# Designing a nanobody against a Marinomonas DUF6932 protein

One lysine stands out on this DUF6932 family protein from Marinomonas. It sits on a helix, offering a greasy stem and a charged tip to several nanobody residues at once.

Target: MSQKETFEPLYNGGFHVKTLGQIKSELVDAFPLSQTRLILFNKFSLFLDHLINKLHVKPDTIWIDGSYTTVKENPADIDILVVFDKDSANAMSQNNQKDLKQLIANKGFSSLYSCDVYWVSKGDQEMMSYWRGWYGFDRKDNAKGIIKLTMEEPV

Starting nanobody: QVQLVESGGGLVQPGGSLRLSCAASGFTLSDYNMGWFRQDPGKEREFVAALRWIPPGTAYADSVKGRFTISRDNAKNTLYLQMNNPKPEDTAVYYCARSVGLFGYRSASDYDYWGQGTQVTVSS

A model of the two together, with the target as the first chain:
């Protein structure tokens, strides 16, 4: 028996743009027996509120991956990539940048929100390609869909 | 008043080692991204290494990876660059720098305070 399992992805390869409502419907409501998915979604919503409304980090986009985007019944956390624009991000107040630094140093996003958070500048095409490769394939190198969060409402 | 003072430059043989220091005053080193840059006469400043916060860790130019090590001593508020196995192409004036903010570390424009520089000459 393998020591580790690869769970089937919920989405085919490529990016899948989703609102919070769509994420709740497709990753929470579709798993009515899950013991973790609703709790993780609520924590993710609090993470977004903290990041955007308290710290005023204005991400260019957020990618969601990991076992949360698979058929796994009870994922333990949500894997998140925050794509930022460095000029916009450095316009944050010095106090908010200091608070963000402390959260990162203390693994605060993991401890408070069960979110494994990674960061990349949108202007860094090599690292963007790296994360697309890392998130866009499962452990067996099969193509796997990546959720790209949109905060904008559909037209 | 923010000041950065580099020291430790000089003549070194290829394959030897040299340690550069950057004494900081007027701010706490660990509150910023900190970088080392180098410059040949008539050229733009070139990125060498950084201690960064977003994402946290170290970064190196490809030309120095595995040979140079950036570090800091928080008690002395001092940044270091350990230069192992230097090559003649490492000959330059080396500058330490403090970042504008916590985002960005590779470009000279990411930094708003600079030291005076220290000359490193690698010859055989």
């Amino acid at each position: 028996m393998s020591q580790k399992e690869t769970f089937e992805p919920l989405y085919n390869g490529g990016f899948h743009v989703k609102t919070l409502g769509q994420i709740k419907s497709e990753l929470v409501d579709a798993f009515p027996l899950s013991q973790t998915r609703l709790i993780l979604f609520n924590k993710f919503s609090l993470f977004l509120d903290h990041l955007i409304n308290k710290l005023h980090v204005k991400p260019d986009t957020i990618w969601i991956d990991g076992s949360y985007t698979t058929v796994k019944e009870n994922p333990a956390d949500i894997d998140i990539l925050v794509v930022f624009d460095k000029d916009s991000a450095n316009a944050m107040s010095q106090n908010n940048q200091k608070d963000l630094k402390q959260l990162i140093a203390n693994k605060g996003f993991s401890s408070l929100y069960s979110c494994d958070v990674y960061w990349v500048s949108k202007g860094d095409q090599e690292m963007m390609s790296y994360w697309r490769g890392w998130y866009g394939f499962d452990r067996k190198d099969n193509a796997k869909g990546i959720i790209k969060l949109t905060m904008e409402e559909p037209v | 008043q923010v000041q950065l003072v580099e020291s430790g430059g000089g003549l070194v043989q290829p394959g030897g080692s040299l340690r550069l220091s950057c004494a900081a005053s007027g701010f706490t080193l660990s509150d910023y991204n900190m970088g080392w840059f180098r410059q040949d006469p008539g050229k733009e400043r070139e990125f060498v290494a950084a201690l960064r916060w977003i994402p946290p860790g170290t970064a190196y130019a490809d030309s120095v990876k595995g040979r140079f090590t950036i570090s800091r001593d928080n008690a002395k508020n001092t940044l270091y660059l350990q230069m192992n196995n230097p090559k003649p192409e490492d000959t330059a004036v080396y500058y330490c720098a403090r970042s504008v903010g916590l985002f960005g570390y590779r470009s000279a424009s990411d930094y708003d305070y600079w030291g005076q520089g220290t000359q490193v000459t690698v010859s055989s």

That residue is target Lys101; numbering is sequential along each chain. Every structure and binding verdict here is computed, not measured. Each trial changes the incumbent, the best design so far.

## Trial 1: W53F

Problem: Is W53F predicted to be beneficial, detrimental or neutral?

Solution: Strongly detrimental. In CDR2, binder Trp53 rests against target Lys101 and Ala105. With the smaller phenylalanine, no reliable complex emerges. Lost surface may matter in this setting, but the contacts do not settle the cause.

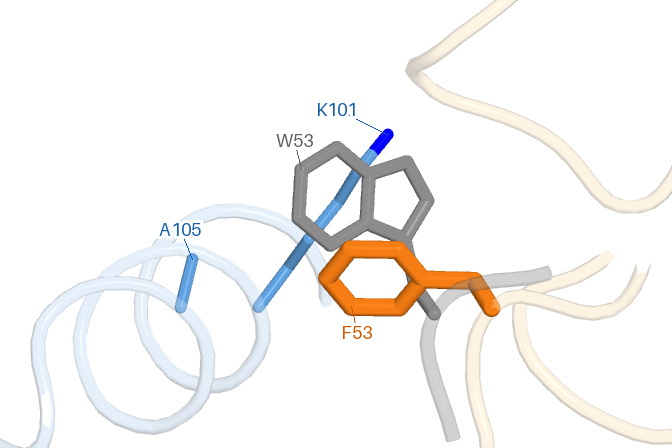
W53F beside target Lys101 and Ala105, with the old side chain gray, the new one orange and target residues blue. Each close-up shows one of several predicted models, with close polar atoms joined by dashes; a bond that most other predictions lack is treated as absent in the text.

## Trial 2: L102F

Problem: Does L102F raise, lower or preserve predicted binding?

Solution: It lowers it sharply. In CDR3, binder Leu102 lies against target Gln97 and Lys101, while its backbone hydrogen-bonds to Asn90 and Gln97. The variant cannot be placed with confidence; a rigid ring may disturb that fit.

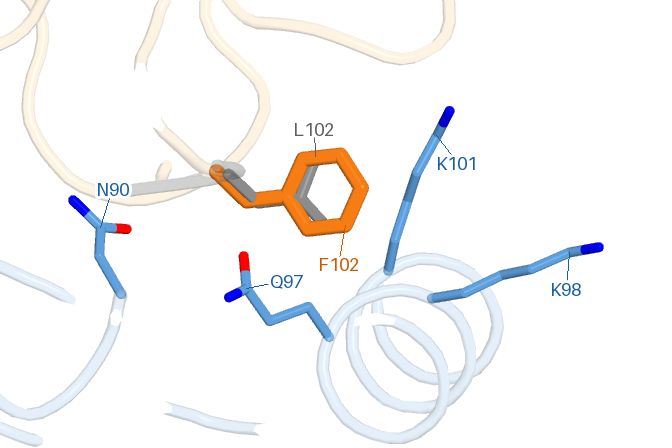
L102F with target Asn90, Gln97, Lys98 and Lys101.

## Trial 3: F103W

Problem: Does F103W make the binder stickier in the model?

Solution: No, far less sticky. Binder Phe103, in CDR3, nestles among target Phe84, Lys86, Ala89, Asn90, Met92 and Leu100, with a backbone hydrogen bond to Asn90. Tryptophan leaves the pose uncertain, perhaps because it overfills this hollow.

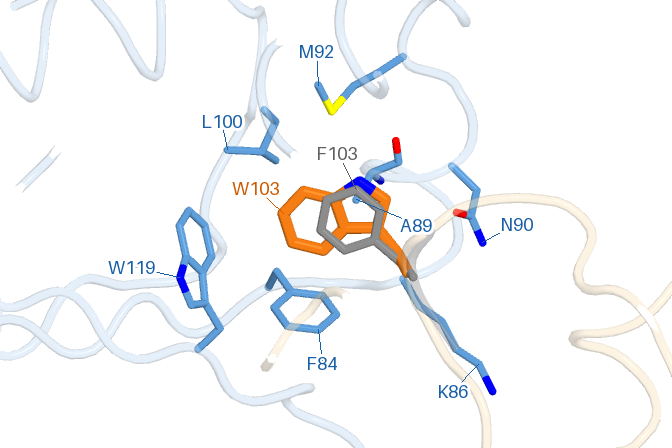
F103W among target residues including Phe84, Asn90 and Leu100.

## Trial 4: G101D, L102A, F103R

Problem: Which predicted label fits G101D, L102A and F103R together: beneficial, detrimental or neutral?

Solution: Detrimental, by a wide margin. Binder Gly101 only grazes target Asn90 and Gln97. The changes add charge there, trim Leu102 and put arginine where Phe103 has largely nonpolar neighbors. Any could explain why no dependable pose remains.

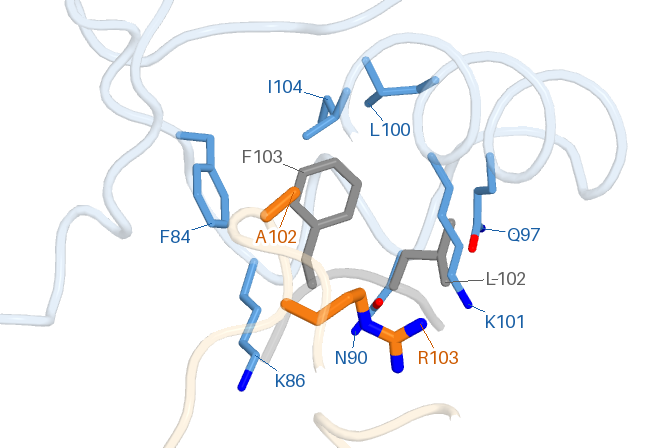
F103R and L102A near target Phe84, Gln97 and Lys101.

## Trial 5: P56H, L102V, D110K

Problem: Do P56H, L102V and D110K raise, lower or preserve expected binding?

Solution: They lower it greatly, with no credible pose. Binder Pro56, in CDR2, touches target Ile104, and Asp110, in CDR3, forms a salt bridge with target Lys86. Reversing that charge could cause repulsion, but replacing the proline or shortening Leu102 may also hurt.

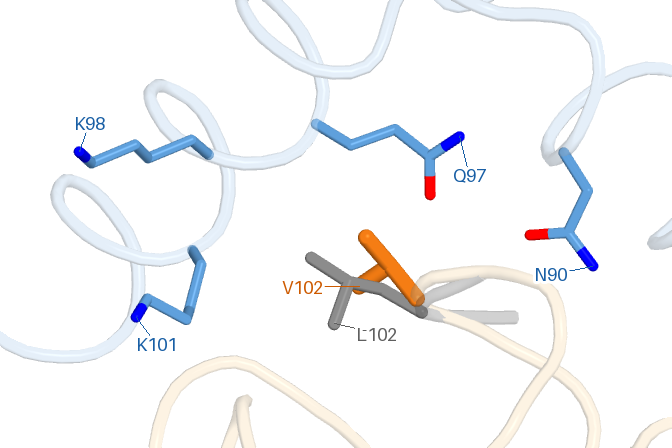
L102V laid onto the earlier pose, near target Gln97 and Lys101.

## Trial 6: D110N

Problem: Is the binder predicted to be stickier with D110N?

Solution: No, much less sticky, and its placement is unresolved. Asparagine keeps the shape of binder Asp110 but lacks the charge that pairs with target Lys86, suggesting the salt bridge matters.

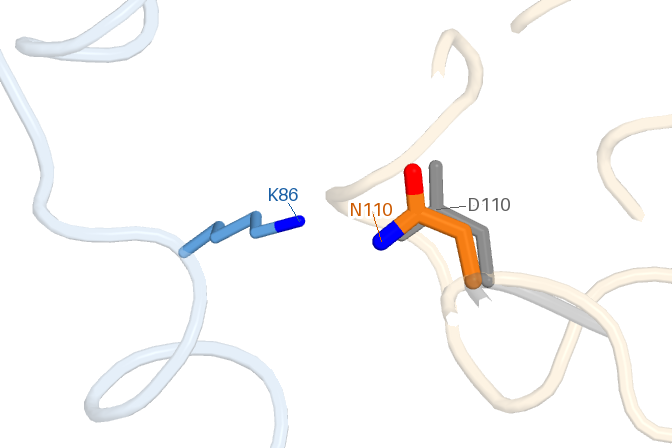
D110N beside target Lys86.

## Trial 7: F103V

Problem: Does the model rate F103V beneficial, detrimental or neutral?

Solution: Beneficial. Binder Val103 still touches target Phe84, Lys86 and Ala89 and keeps the backbone bond to Asn90, though it no longer reaches Met92 or Leu100. A compact side chain may seat the loop more easily.

Elsewhere, binder Ile54 trades target Leu100 and Ile104 for Val120, and Trp53 gains Ile104. In CDR1, binder Asp31 exchanges its salt bridge to target Lys101 for a backbone hydrogen bond. This variant becomes the incumbent.

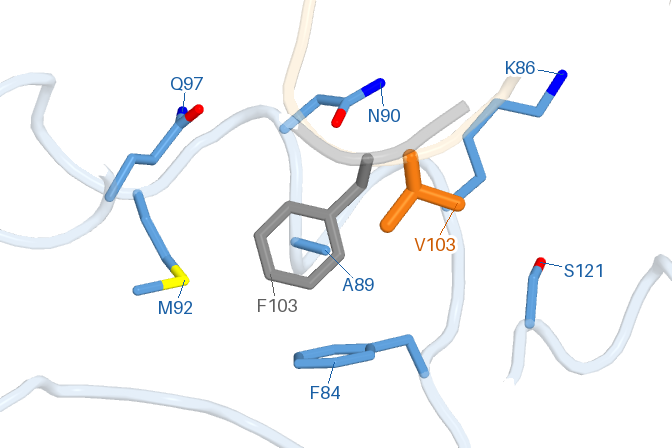
F103V with target residues including Phe84, Lys86, Ala89 and Asn90.

## Trial 8: I54P, P56G, V103Y

Problem: Do I54P, P56G and V103Y raise, lower or preserve modelled binding?

Solution: They lower it steeply, and no convincing complex forms. Binder Ile54 covers target strand residues Phe84, Trp119 and Val120. Adding one proline and removing another may reshape CDR2, while tyrosine returns bulk to binder position 103. Their effects cannot be separated.

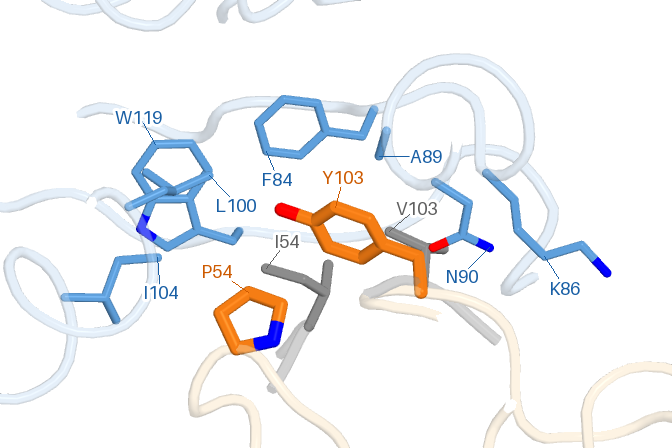
V103Y and I54P near target Phe84, Asn90 and Trp119.

## Trial 9: G104T

Problem: Should G104T make the binder stickier, by prediction?

Solution: No, far less sticky, with no trustworthy pose. Binder Gly104 merely brushes target Lys86, so its contacts explain little. CDR3 may need glycine's flexibility or small size here.

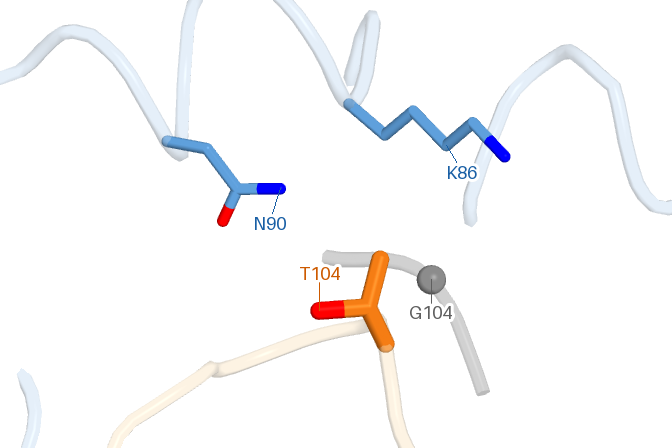
G104T near target Lys86 and Asn90.

## Trial 10: P56R, L102E, Y105W

Problem: Are P56R, L102E and Y105W predicted to be beneficial, detrimental or neutral?

Solution: Heavily detrimental, leaving the pose in doubt. Charges replace binder Pro56 and Leu102, both nonpolar contacts, and tryptophan lacks the hydroxyl of binder Tyr105, a CDR3 residue hydrogen-bonded to target Asp124. No single change can be blamed.

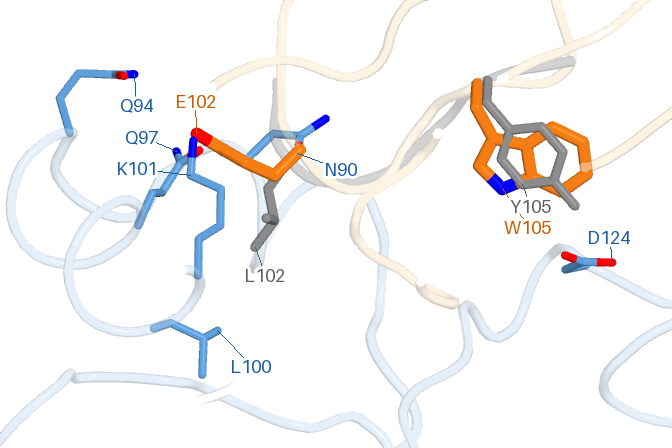
L102E and Y105W laid onto the earlier pose, near target Gln97, Lys101 and Asp124.

## Trial 11: P55L, L102I

Problem: Do P55L and L102I raise, lower or preserve computed binding?

Solution: They lower it drastically, and the model finds no firm placement. Binder Pro55 leans on target Met127. Both changes stay hydrophobic, so shape is the likelier issue: leucine loosens CDR2, and isoleucine branches closer to the hydrogen-bonded backbone of binder position 102.

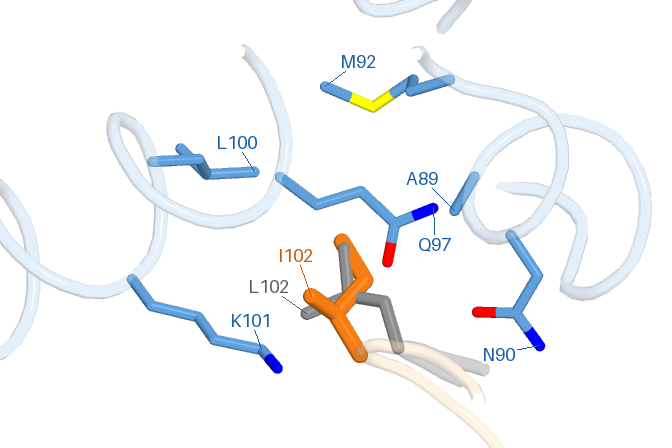
L102I near target Asn90, Gln97 and Lys101.

## Trial 12: I54S, L102N

Problem: Do I54S and L102N give a stickier binder in the model?

Solution: No, a much less sticky one, without a settled pose. Polar side chains replace binder Ile54, against target Phe84 and Trp119, and binder Leu102, against target Gln97 and Lys101. Either may sacrifice hydrophobic packing.

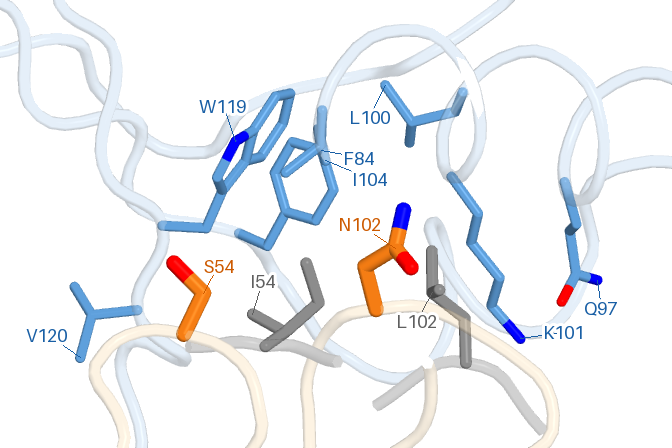
L102N and I54S near target Phe84, Gln97, Lys101 and Trp119.

## Trial 13: D110Y

Problem: Is the expected effect of D110Y beneficial, detrimental or neutral?

Solution: Detrimental. Binder Tyr110 lies against target Lys86, and binder Leu102 picks up target Phe84, but the salt bridge is gone. Packing apparently cannot replace the charge.

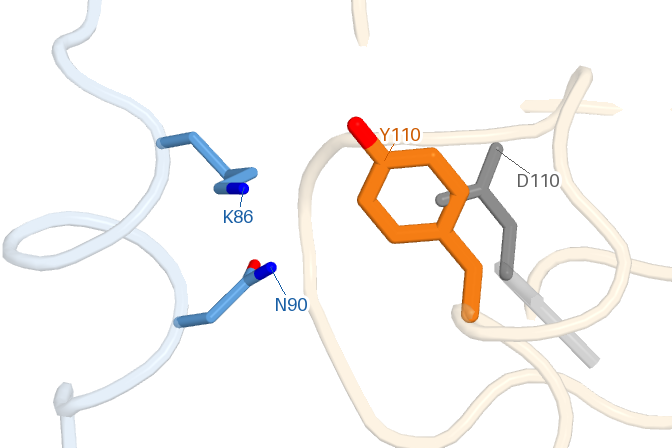
D110Y beside target Lys86 and Asn90.

## Trial 14: G101N, D110E

Problem: Do G101N and D110E raise, lower or preserve predicted binding?

Solution: They raise it. Binder Asn101 rests on target Asn90, which glycine only skimmed, and Glu110 keeps the Lys86 salt bridge with a longer arm. Binder Tyr105 loses its bond to target Asp124. Either change could supply the gain, and both join the incumbent.

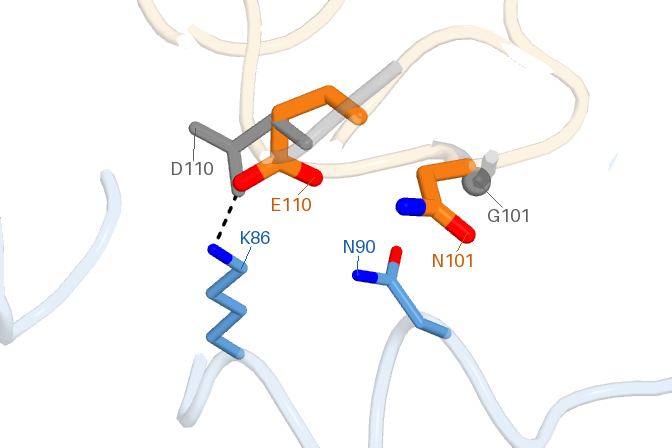
G101N and D110E with target Lys86 and Asn90.

## Trial 15: W53F, I54V, A108P

Problem: Are W53F, I54V and A108P expected to make the binder stickier?

Solution: Yes, stickier. Binder Phe53 keeps target Lys101 and Ala105 but gives up Ile104; Val54 keeps Phe84, Trp119 and Val120 but gives up Ser121. In CDR3, position 108 has no lasting target contact either way, though proline may stiffen the loop. Binder Val100 gains a backbone bond to target Lys101, and Leu102 and Val103 gain packing against Phe84.

W53F fares badly alone in trial 1, so its effect seems to depend on context. All three changes enter the incumbent, with no individual credit.

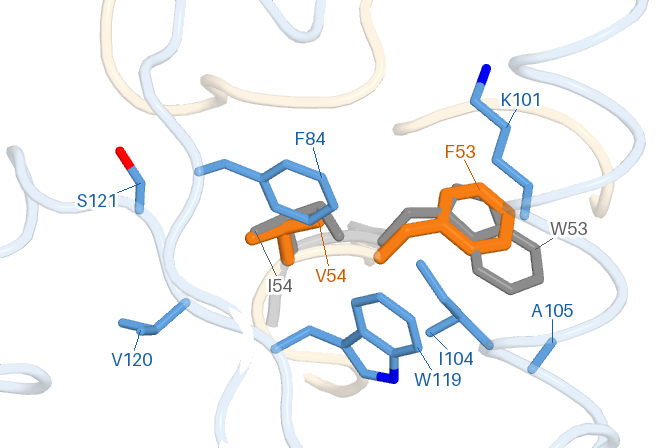
I54V and W53F with target residues including Phe84, Lys101, Ala105 and Trp119.

## Trial 16: D31I

Problem: Does D31I come out beneficial, detrimental or neutral in the prediction?

Solution: Severely detrimental. In the incumbent, binder Asp31 makes a salt bridge with target Lys98 and a backbone bond to Lys101. Isoleucine hardly reaches Lys101 and Ala105. Binder Val100 also loses its Lys101 bond, and CDR2 packing shifts. New hydrogen bonds from binder Asn101 to target Gln94 and Gln97 apparently cannot offset the lost acid.

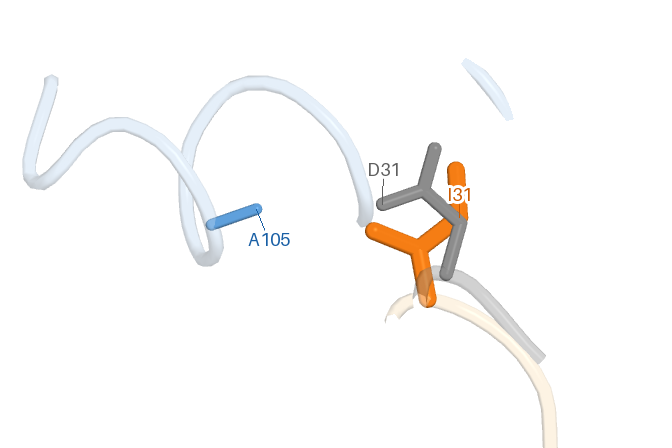
D31I near target Ala105, with the old binder laid onto the new pose.

## Trial 17: V100S, V103H

Problem: Do V100S and V103H raise, lower or preserve modelled binding?

Solution: They lower it dramatically, with no believable pose. Binder Val100 bonds to target Lys101 through its backbone, which serine could also do. Histidine brings a polar ring to Val103's place beside target Phe84 and Lys86, a plausible but unisolated cause.

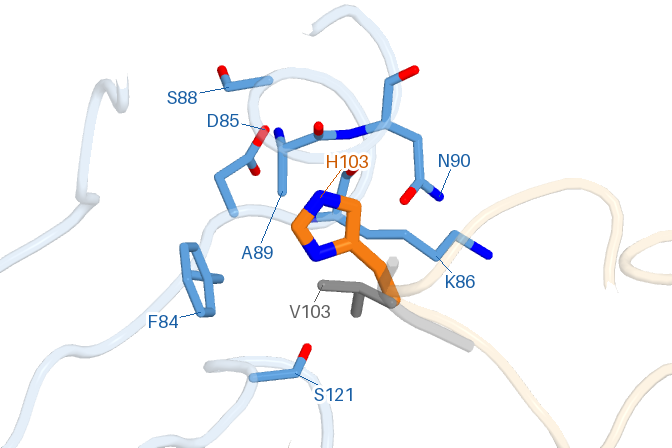
V103H laid onto the earlier pose, near target Phe84, Lys86 and Asn90.

## The final design

The best design comes from trial 15 and carries W53F, I54V, G101N, F103V, A108P and D110E. Its interface is confidently modelled, and its predicted binding far exceeds the starting nanobody's.

Final nanobody: QVQLVESGGGLVQPGGSLRLSCAASGFTLSDYNMGWFRQDPGKEREFVAALRFVPPGTAYADSVKGRFTISRDNAKNTLYLQMNNPKPEDTAVYYCARSVNLVGYRSPSEYDYWGQGTQVTVSS

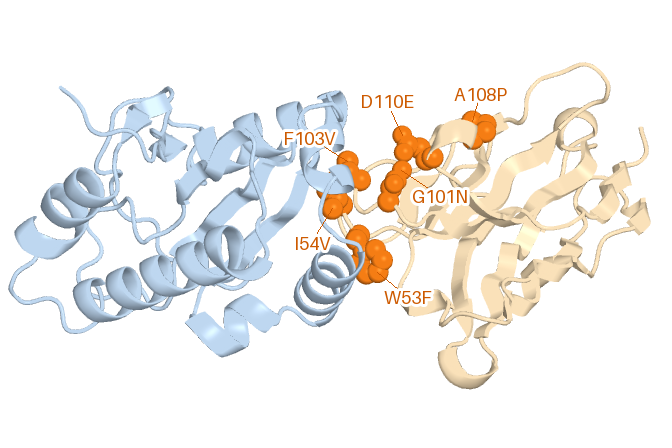
The final complex, with the target pale blue, the binder pale orange and changed side chains as orange spheres.

## What this target wants

The predictions favor acids at binder positions 31 and 110, facing target Lys98 and Lys86, with hydrophobic packing between them. In CDR2, that means an aromatic at 53 against target Lys101 and Ala105, a branched nonpolar residue at 54 on Phe84, Trp119 and Val120, and proline at 56 against Ile104 and Trp119.

In CDR3, they favor leucine at 102, compact valine at 103 and glycine at 104, with asparagine at 101 beside target Asn90. The backbones of binder residues 100, 102 and 103 hydrogen-bond to target Lys101, Gln97 and Asn90.

The predictions argue against removing either acid, replacing Leu102 or Gly104, and putting bulky or polar side chains at 103. They also disfavor replacing the CDR2 prolines, though that evidence, like much of it at 102 and 103, comes from combined changes.